# Mutations in a minibinder against a Primorskyibacter lipocalin

The target was an apolipoprotein D and lipocalin family protein from Primorskyibacter.

Target sequence: MRKAIVWPLLLAGCIAAKPDKPTVSFRDTSVAISSSTRFDPQRFAGDWTRLADFGSPYTDAGCGTLRFTPLPDNKMALRSCGEGAGAAMQYAIAPFGRLEAEGTDPIWVLWIAEDFGTAVLGTPSGAFGWIVNRGPRIQPDRYNAAADLLEFNGYDSSRLKRRQ

Starting binder sequence: QEEEEEEEELRERFRELLRRLAERDPESLRRVESAYGFRFGSGEFPPHIDEISVQYVEFLLSRP

This is the structural model for those sequences.
Amino acid sequence: MRKAIVWPLLLAGCIAAKPDKPTVSFRDTSVAISSSTRFDPQRFAGDWTRLADFGSPYTDAGCGTLRFTPLPDNKMALRSCGEGAGAAMQYAIAPFGRLEAEGTDPIWVLWIAEDFGTAVLGTPSGAFGWIVNRGPRIQPDRYNAAADLLEFNGYDSSRLKRRQ
Amino acid sequence: QEEEEEEEELRERFRELLRRLAERDPESLRRVESAYGFRFGSGEFPPHIDEISVQYVEFLLSRP
């Protein structure tokens, strides 16, 4: 066996032995994850302040606003305002508040408040989790309920970081 | 019809779990009230209760 073959095989083996996208998970993936049956794309539209997250690579540093825009053909655009704001990510809207796109983790609306003023977002891999709110101010009981809902979905709430 | 009956069953289950939560962990009940925008026992109740809502209160009751 040539050393070059072994090294490429080791690199390929390392890639095969790791997830397709090596990520830190903030949830226990052996816990079931579920999503809301109350999701409504039109009511969900607009700006959400990210009040808490796990500091994942999916989160723009320094920008706490997520903008969701319903699109034709049952799609949703997401734009984060941040340094070098990228093109909007485009998702297909699947049942039960699941926003799906090829080559990236889906966004699941794990829970949405009755008034659509607060939501908990996450993903089955646990690569991210967010508490989002209409505006920067949230009642403490509402925030704590949202944090409980992350924990209910297997997230480690001790790693949750409050943003402003 | 069948979906309406299932929703009513979920709402009744949710109400029963909230009674238990009120006795065992009233602080968590206040958080559920805030999250769902109602006051337990006021005569108003959330119109849409799904399985996740029921499972969430079951989770709160299952914690030590």

All structures and binding effects were predicted from computer models of the interface, and none was measured.

## p.Ala35Lys and p.Gln55Leu

The p.Ala35Lys, p.Gln55Leu variant was predicted to bind far more weakly than the starting design. Binder Ala35 had rested against target Trp111, and binder Gln55 against target Phe152. The variant could not be docked reliably. Burying a charged lysine beside Trp111 may have been costly, but the mutations were not separated.

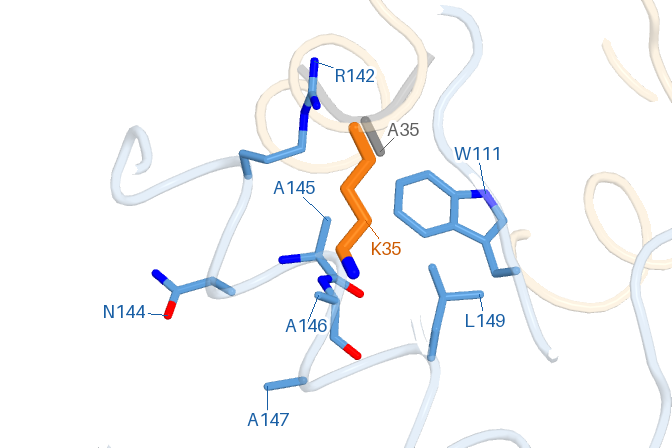
Binder p.Ala35Lys, overlaid on the earlier pose near target Trp111 and Arg142, with the old side chain gray, the new one orange and target residues blue. Each close-up shows one of several predicted models, with close polar atoms joined by dashes; the text follows the consensus of the predictions, so the two can differ.

## p.Arg31Ile and p.Ile52Trp

Once p.Arg31Ile and p.Ile52Trp were in the sequence, predicted affinity was much lower. Binder Arg31, in helix 2, had lain along target Asp141, Asn144 and Ala145 and formed a salt bridge with Asp148. Binder Ile52, in helix 3, had touched target Ser34 and Ser35. No dependable binding mode emerged, and either the lost charge or the added bulk could have been responsible.

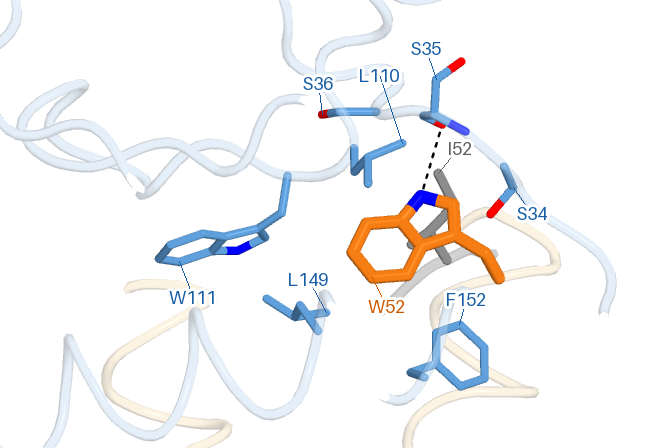
Binder p.Ile52Trp near target Ser34, Ser35 and Trp111.

## p.Ser34His and p.Tyr56Ser

For p.Ser34His with p.Tyr56Ser, the computed result was weaker binding. Binder Ser34 had exchanged hydrogen bonds with target Arg142, while binder Tyr56 had covered target Asp148 and Leu149. The variant's placement was uncertain. Histidine may have crowded a close polar contact, or serine may have left the target helix uncovered.

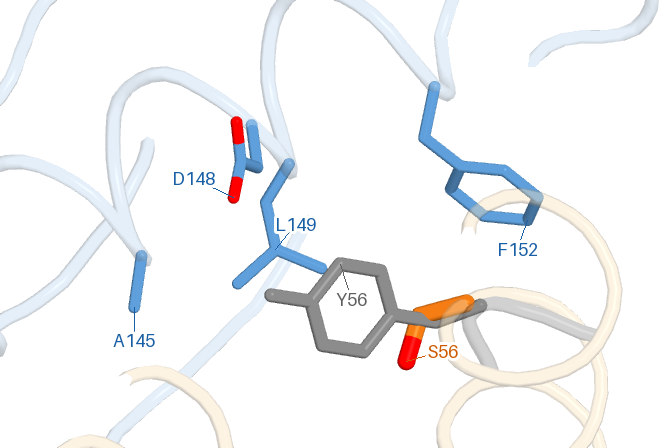
Binder p.Tyr56Ser, overlaid on the earlier pose near target Asp148 and Leu149.

## p.Tyr56Val and p.Phe59Val

With p.Tyr56Val and p.Phe59Val, the binder's modelled hold loosened greatly. The original rings, a turn apart on helix 3, had together covered target Asp148, Leu149, Glu151 and Phe152. No reliable complex was obtained, plausibly because the short valines could not reach across this surface.

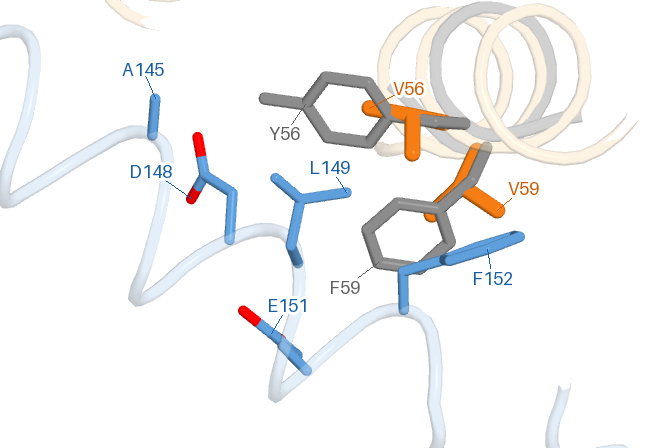
Binder p.Tyr56Val and p.Phe59Val, overlaid on the earlier pose near target Leu149, Glu151 and Phe152.

## p.Tyr56Phe

Under the p.Tyr56Phe variant, interaction with the target was predicted to be strongly favoured. Binder Phe56 kept tyrosine's contacts with target Asp148 and Leu149 and also met Phe152. Removing the hydroxyl probably let the ring settle against these hydrophobic neighbours without burying a polar group. This variant became the running best.

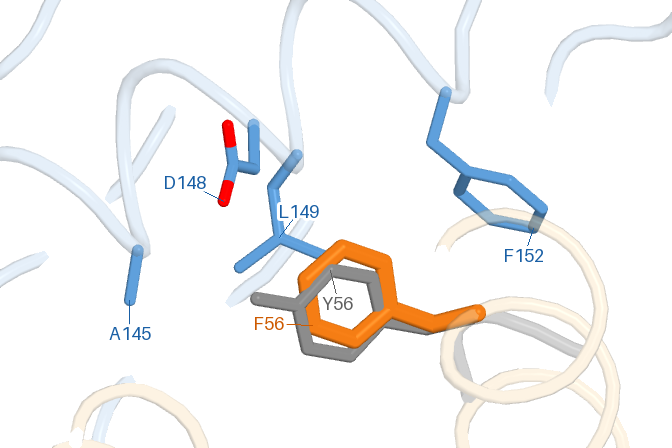
Binder p.Tyr56Phe near target Asp148, Leu149 and Phe152.

## p.Arg13Glu and p.Gly37Gln

The p.Arg13Glu, p.Gly37Gln variant was predicted to bind about as well as the running best. Binder position 13, in helix 1, made no lasting target contact with either side chain. In a binder loop, Gln37 hydrogen-bonded to target Asp115 and touched Arg142, where glycine had made no persistent contact. These additions brought no net gain, and neither mutation was kept.

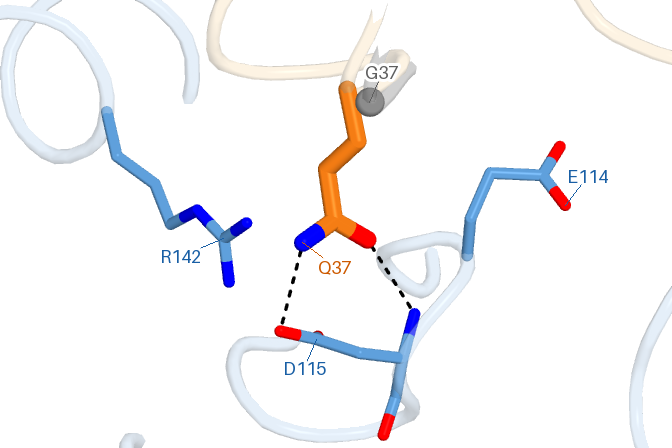
Binder p.Gly37Gln near target Asp115 and Arg142.

## p.Ile52Val and p.Phe59Tyr

After p.Ile52Val and p.Phe59Tyr were introduced, predicted affinity was lower. Binder Ile52 had touched target Ser34, Ser35 and Phe152, whereas valine reached only Ser34. Binder Tyr59 preserved the contacts with target Glu151 and Phe152 and added a hydrogen bond to Glu151. Lost packing may have outweighed that bond, although neither mutation was tested alone.

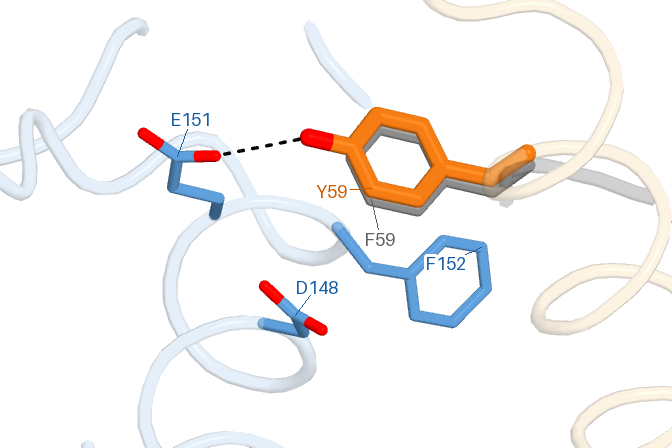
Binder p.Phe59Tyr near target Glu151 and Phe152.

## p.Arg30Gln and p.Leu60Val

Much weaker binding was computed for p.Arg30Gln with p.Leu60Val. Binder position 30 only grazed target Asp141, before and after, while shortening binder Leu60 removed its contact with target Asp148. That loss, valine's poorer suitability for a helix, or the removal of positive charge near an acidic patch could have contributed.

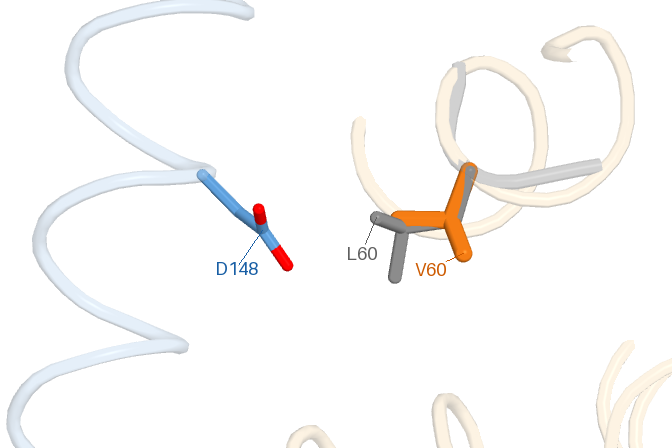
Binder p.Leu60Val near target Asp148.

## p.Gln1Ser and p.Phe59Trp

With p.Gln1Ser and p.Phe59Trp, the predicted hold on the target tightened. The binder's first residue stayed out of the interface. Binder Trp59 retained the contacts with target Glu151 and Phe152 and extended to Asp148, although binder Arg63 lost its salt bridge with Glu151. The broader ring was the likelier source of the gain. Both mutations were carried forward.

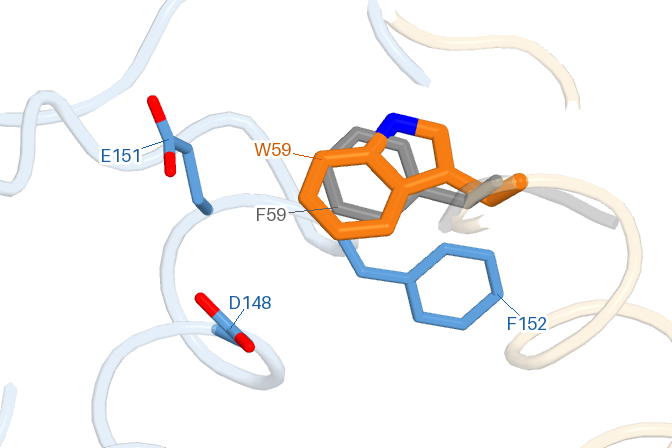
Binder p.Phe59Trp near target Asp148, Glu151 and Phe152.

## p.Ala35Met and p.Ser53Glu

Under the p.Ala35Met, p.Ser53Glu variant, the modelled interaction was favoured. Binder Met35 kept alanine's contact with target Trp111, reached Ala145 and hydrogen-bonded through its backbone to Arg142. Binder Ser53 had made no regular contact, but Glu53 formed a salt bridge with target Arg38 and both touched and hydrogen-bonded to Trp111. Binder Asp50 also engaged target Thr37 more closely. Better nonpolar filling and charge pairing may both have helped, and the pair entered the running best.

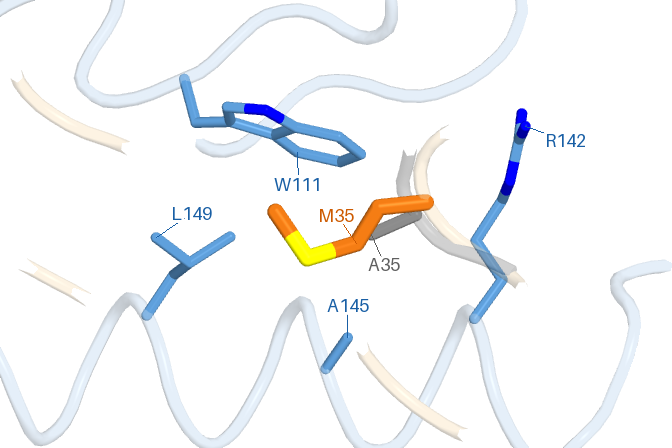
Binder p.Ala35Met near target Trp111, Arg142 and Ala145.

## p.Trp59Phe

The p.Trp59Phe variant was predicted to be a much weaker binder than the running best. Binder Phe59 still met target Glu151 and Phe152 but no longer reached Asp148. Elsewhere, binder Ser34 and Asp50 lost some contact with target Arg142 and Thr37, respectively, and new packing by binder Met35, Ile52 and Leu60 did not compensate. This lone reversion showed that tryptophan itself mattered in the models, perhaps by seating the whole binder. Trp59 was retained.

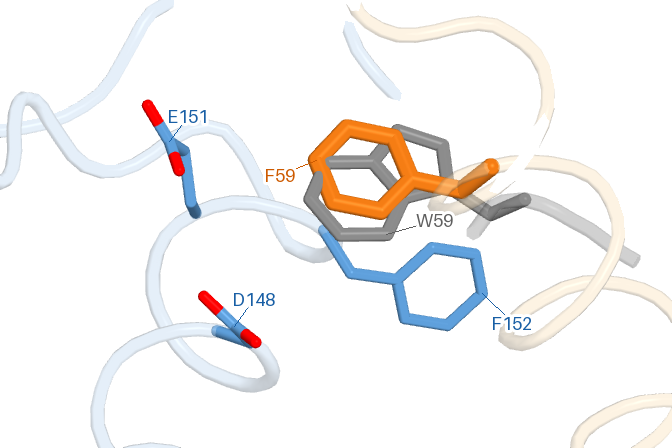
Binder p.Trp59Phe near target Asp148, Glu151 and Phe152.

## p.Leu10Tyr and p.Gly37Gln

Once p.Leu10Tyr and p.Gly37Gln were present, predicted affinity fell sharply. Binder position 10 remained outside the interface, and Gln37 again contacted target Asp115 and Arg142. Binder Met35 gained contact with target Leu149, but Asp50 loosened from target Thr37 and Glu53 lost its hydrogen bond to target Trp111. Tyrosine may have disturbed the binder's fold, or glutamine may have shifted the newer interface.

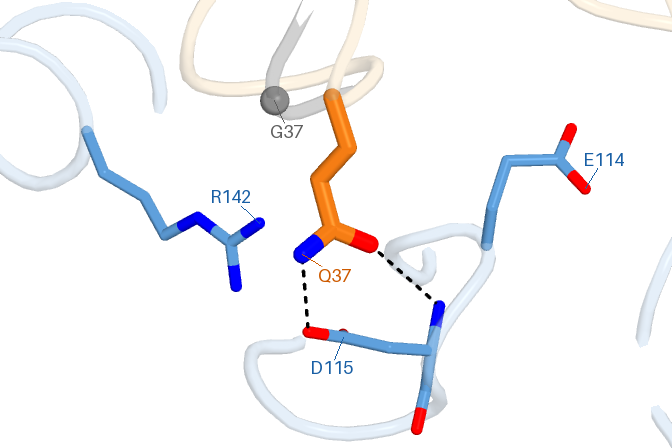
Binder p.Gly37Gln near target Glu114, Asp115 and Arg142.

## p.Arg19Leu and p.Gly37Gln

For p.Arg19Leu with p.Gly37Gln, computed binding was far weaker. Neither side chain at binder position 19 engaged the target. Binder Gln37 hydrogen-bonded to target Asp115 and touched Arg142, and Met35 again reached target Leu149, while Glu53 came away from target Trp111. The recurring pattern suggested that Gln37, tolerated earlier, conflicted with the updated interface, though it was never tested alone.

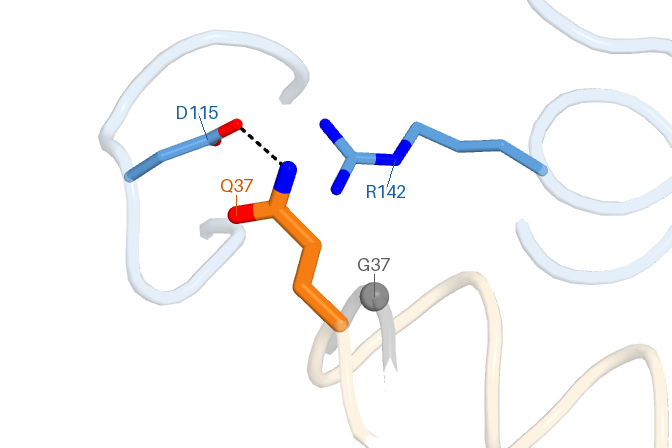
Binder p.Gly37Gln near target Asp115 and Arg142.

## p.Arg31Asp

With p.Arg31Asp, the predicted hold on the target loosened. Binder Asp31 lost arginine's salt bridge to target Asp148 and, of the original packing, kept only that with Ala145. It also placed a negative charge close to target Asp141 and Asp148, so repulsion probably replaced attraction. Arg31 was retained.

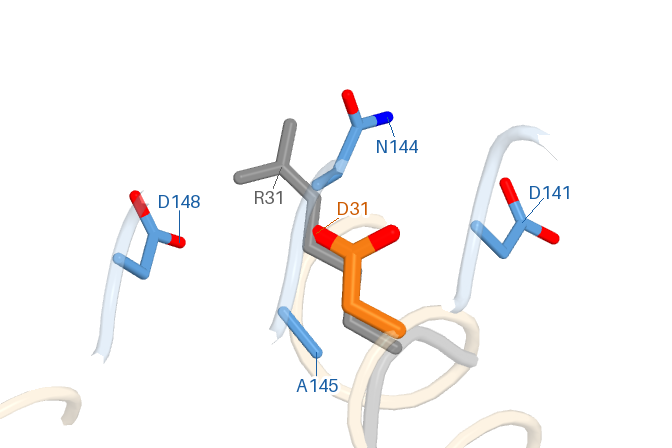
Binder p.Arg31Asp near target Asp141, Ala145 and Asp148.

## p.Arg30Lys and p.Gln55Leu

Under the p.Arg30Lys, p.Gln55Leu variant, the predicted interaction was essentially unaffected. Binder Lys30 preserved the positive charge and the glancing contact with target Asp141, and Leu55 lay against target Phe152 as glutamine had. This tolerance pointed to Lys35 as the likelier problem in the first variant, although the backgrounds differed. Neither mutation was kept.

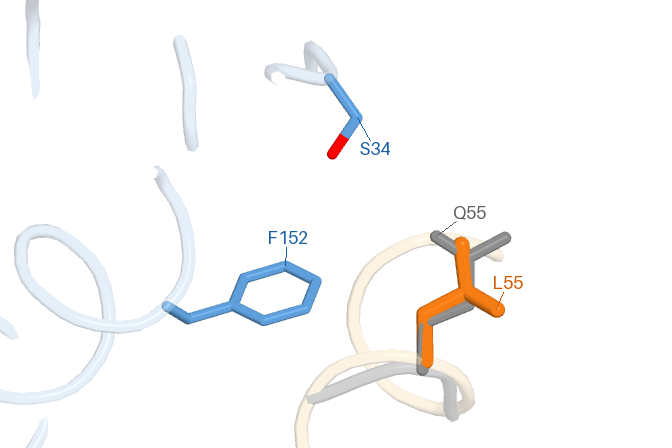
Binder p.Gln55Leu near target Ser34 and Phe152.

## p.Arg31Asn and p.Ser34Ile

The p.Arg31Asn, p.Ser34Ile variant was predicted to bind much more weakly than the running best, and its position on the target could not be established. Asparagine lacked the charge and reach of binder Arg31 for bridging to target Asp148. Isoleucine lacked the hydroxyl with which binder Ser34 had bonded to the backbone of target Arg142. Either loss could have unseated helix 2.

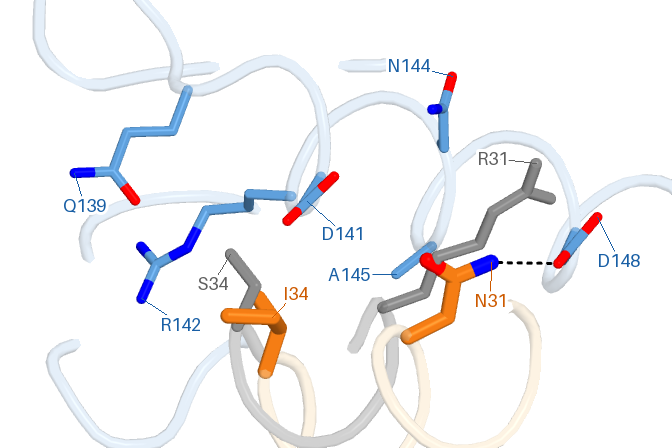
Binder p.Arg31Asn and p.Ser34Ile near target Asp141, Arg142 and Asp148.

## Overall best design

The best design carried p.Gln1Ser, p.Ala35Met, p.Ser53Glu, p.Tyr56Phe and p.Phe59Trp. It was predicted to bind far more strongly than the starting design, with a confidently modelled interface.

Final binder sequence: SEEEEEEEELRERFRELLRRLAERDPESLRRVESMYGFRFGSGEFPPHIDEIEVQFVEWLLSRP

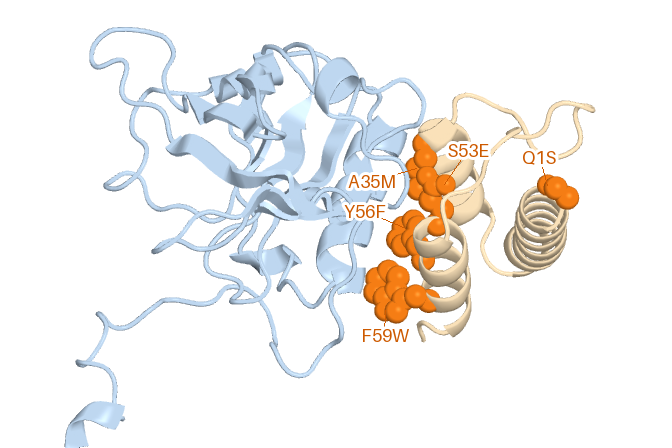
The final complex, with the target pale blue, the binder pale orange and side chains that differ from the start as orange spheres.

## What the predictions favoured

The predictions favoured aromatic cover over the target helix from Asp148 to Phe152. The clearest preferences were phenylalanine over tyrosine at binder position 56 and tryptophan over phenylalanine at 59. The target's acidic surface suited long, positive side chains, with binder Arg31 and Arg63 both bridging to Asp148, while a small polar residue at binder position 34 fitted against target Arg142.

Around target Trp111, the models favoured flexible, nonpolar Met35 together with acidic Glu53, which also paired with target Arg38. Binder Ile52 added packing on Trp111, and Asp50 hydrogen-bonded to target Ser36 and Thr37. Binder position 55 accepted glutamine or leucine against target Phe152.

The clearest change to avoid was a negative charge at binder position 31. Paired mutations also cautioned, less conclusively, against neutral residues at 31, bulk at 34, lysine at 35, resizing Ile52, shortening residues 56, 59 or 60, and glutamine at 37 in the final interface. Added hydrogen bonds did not reliably improve predicted binding.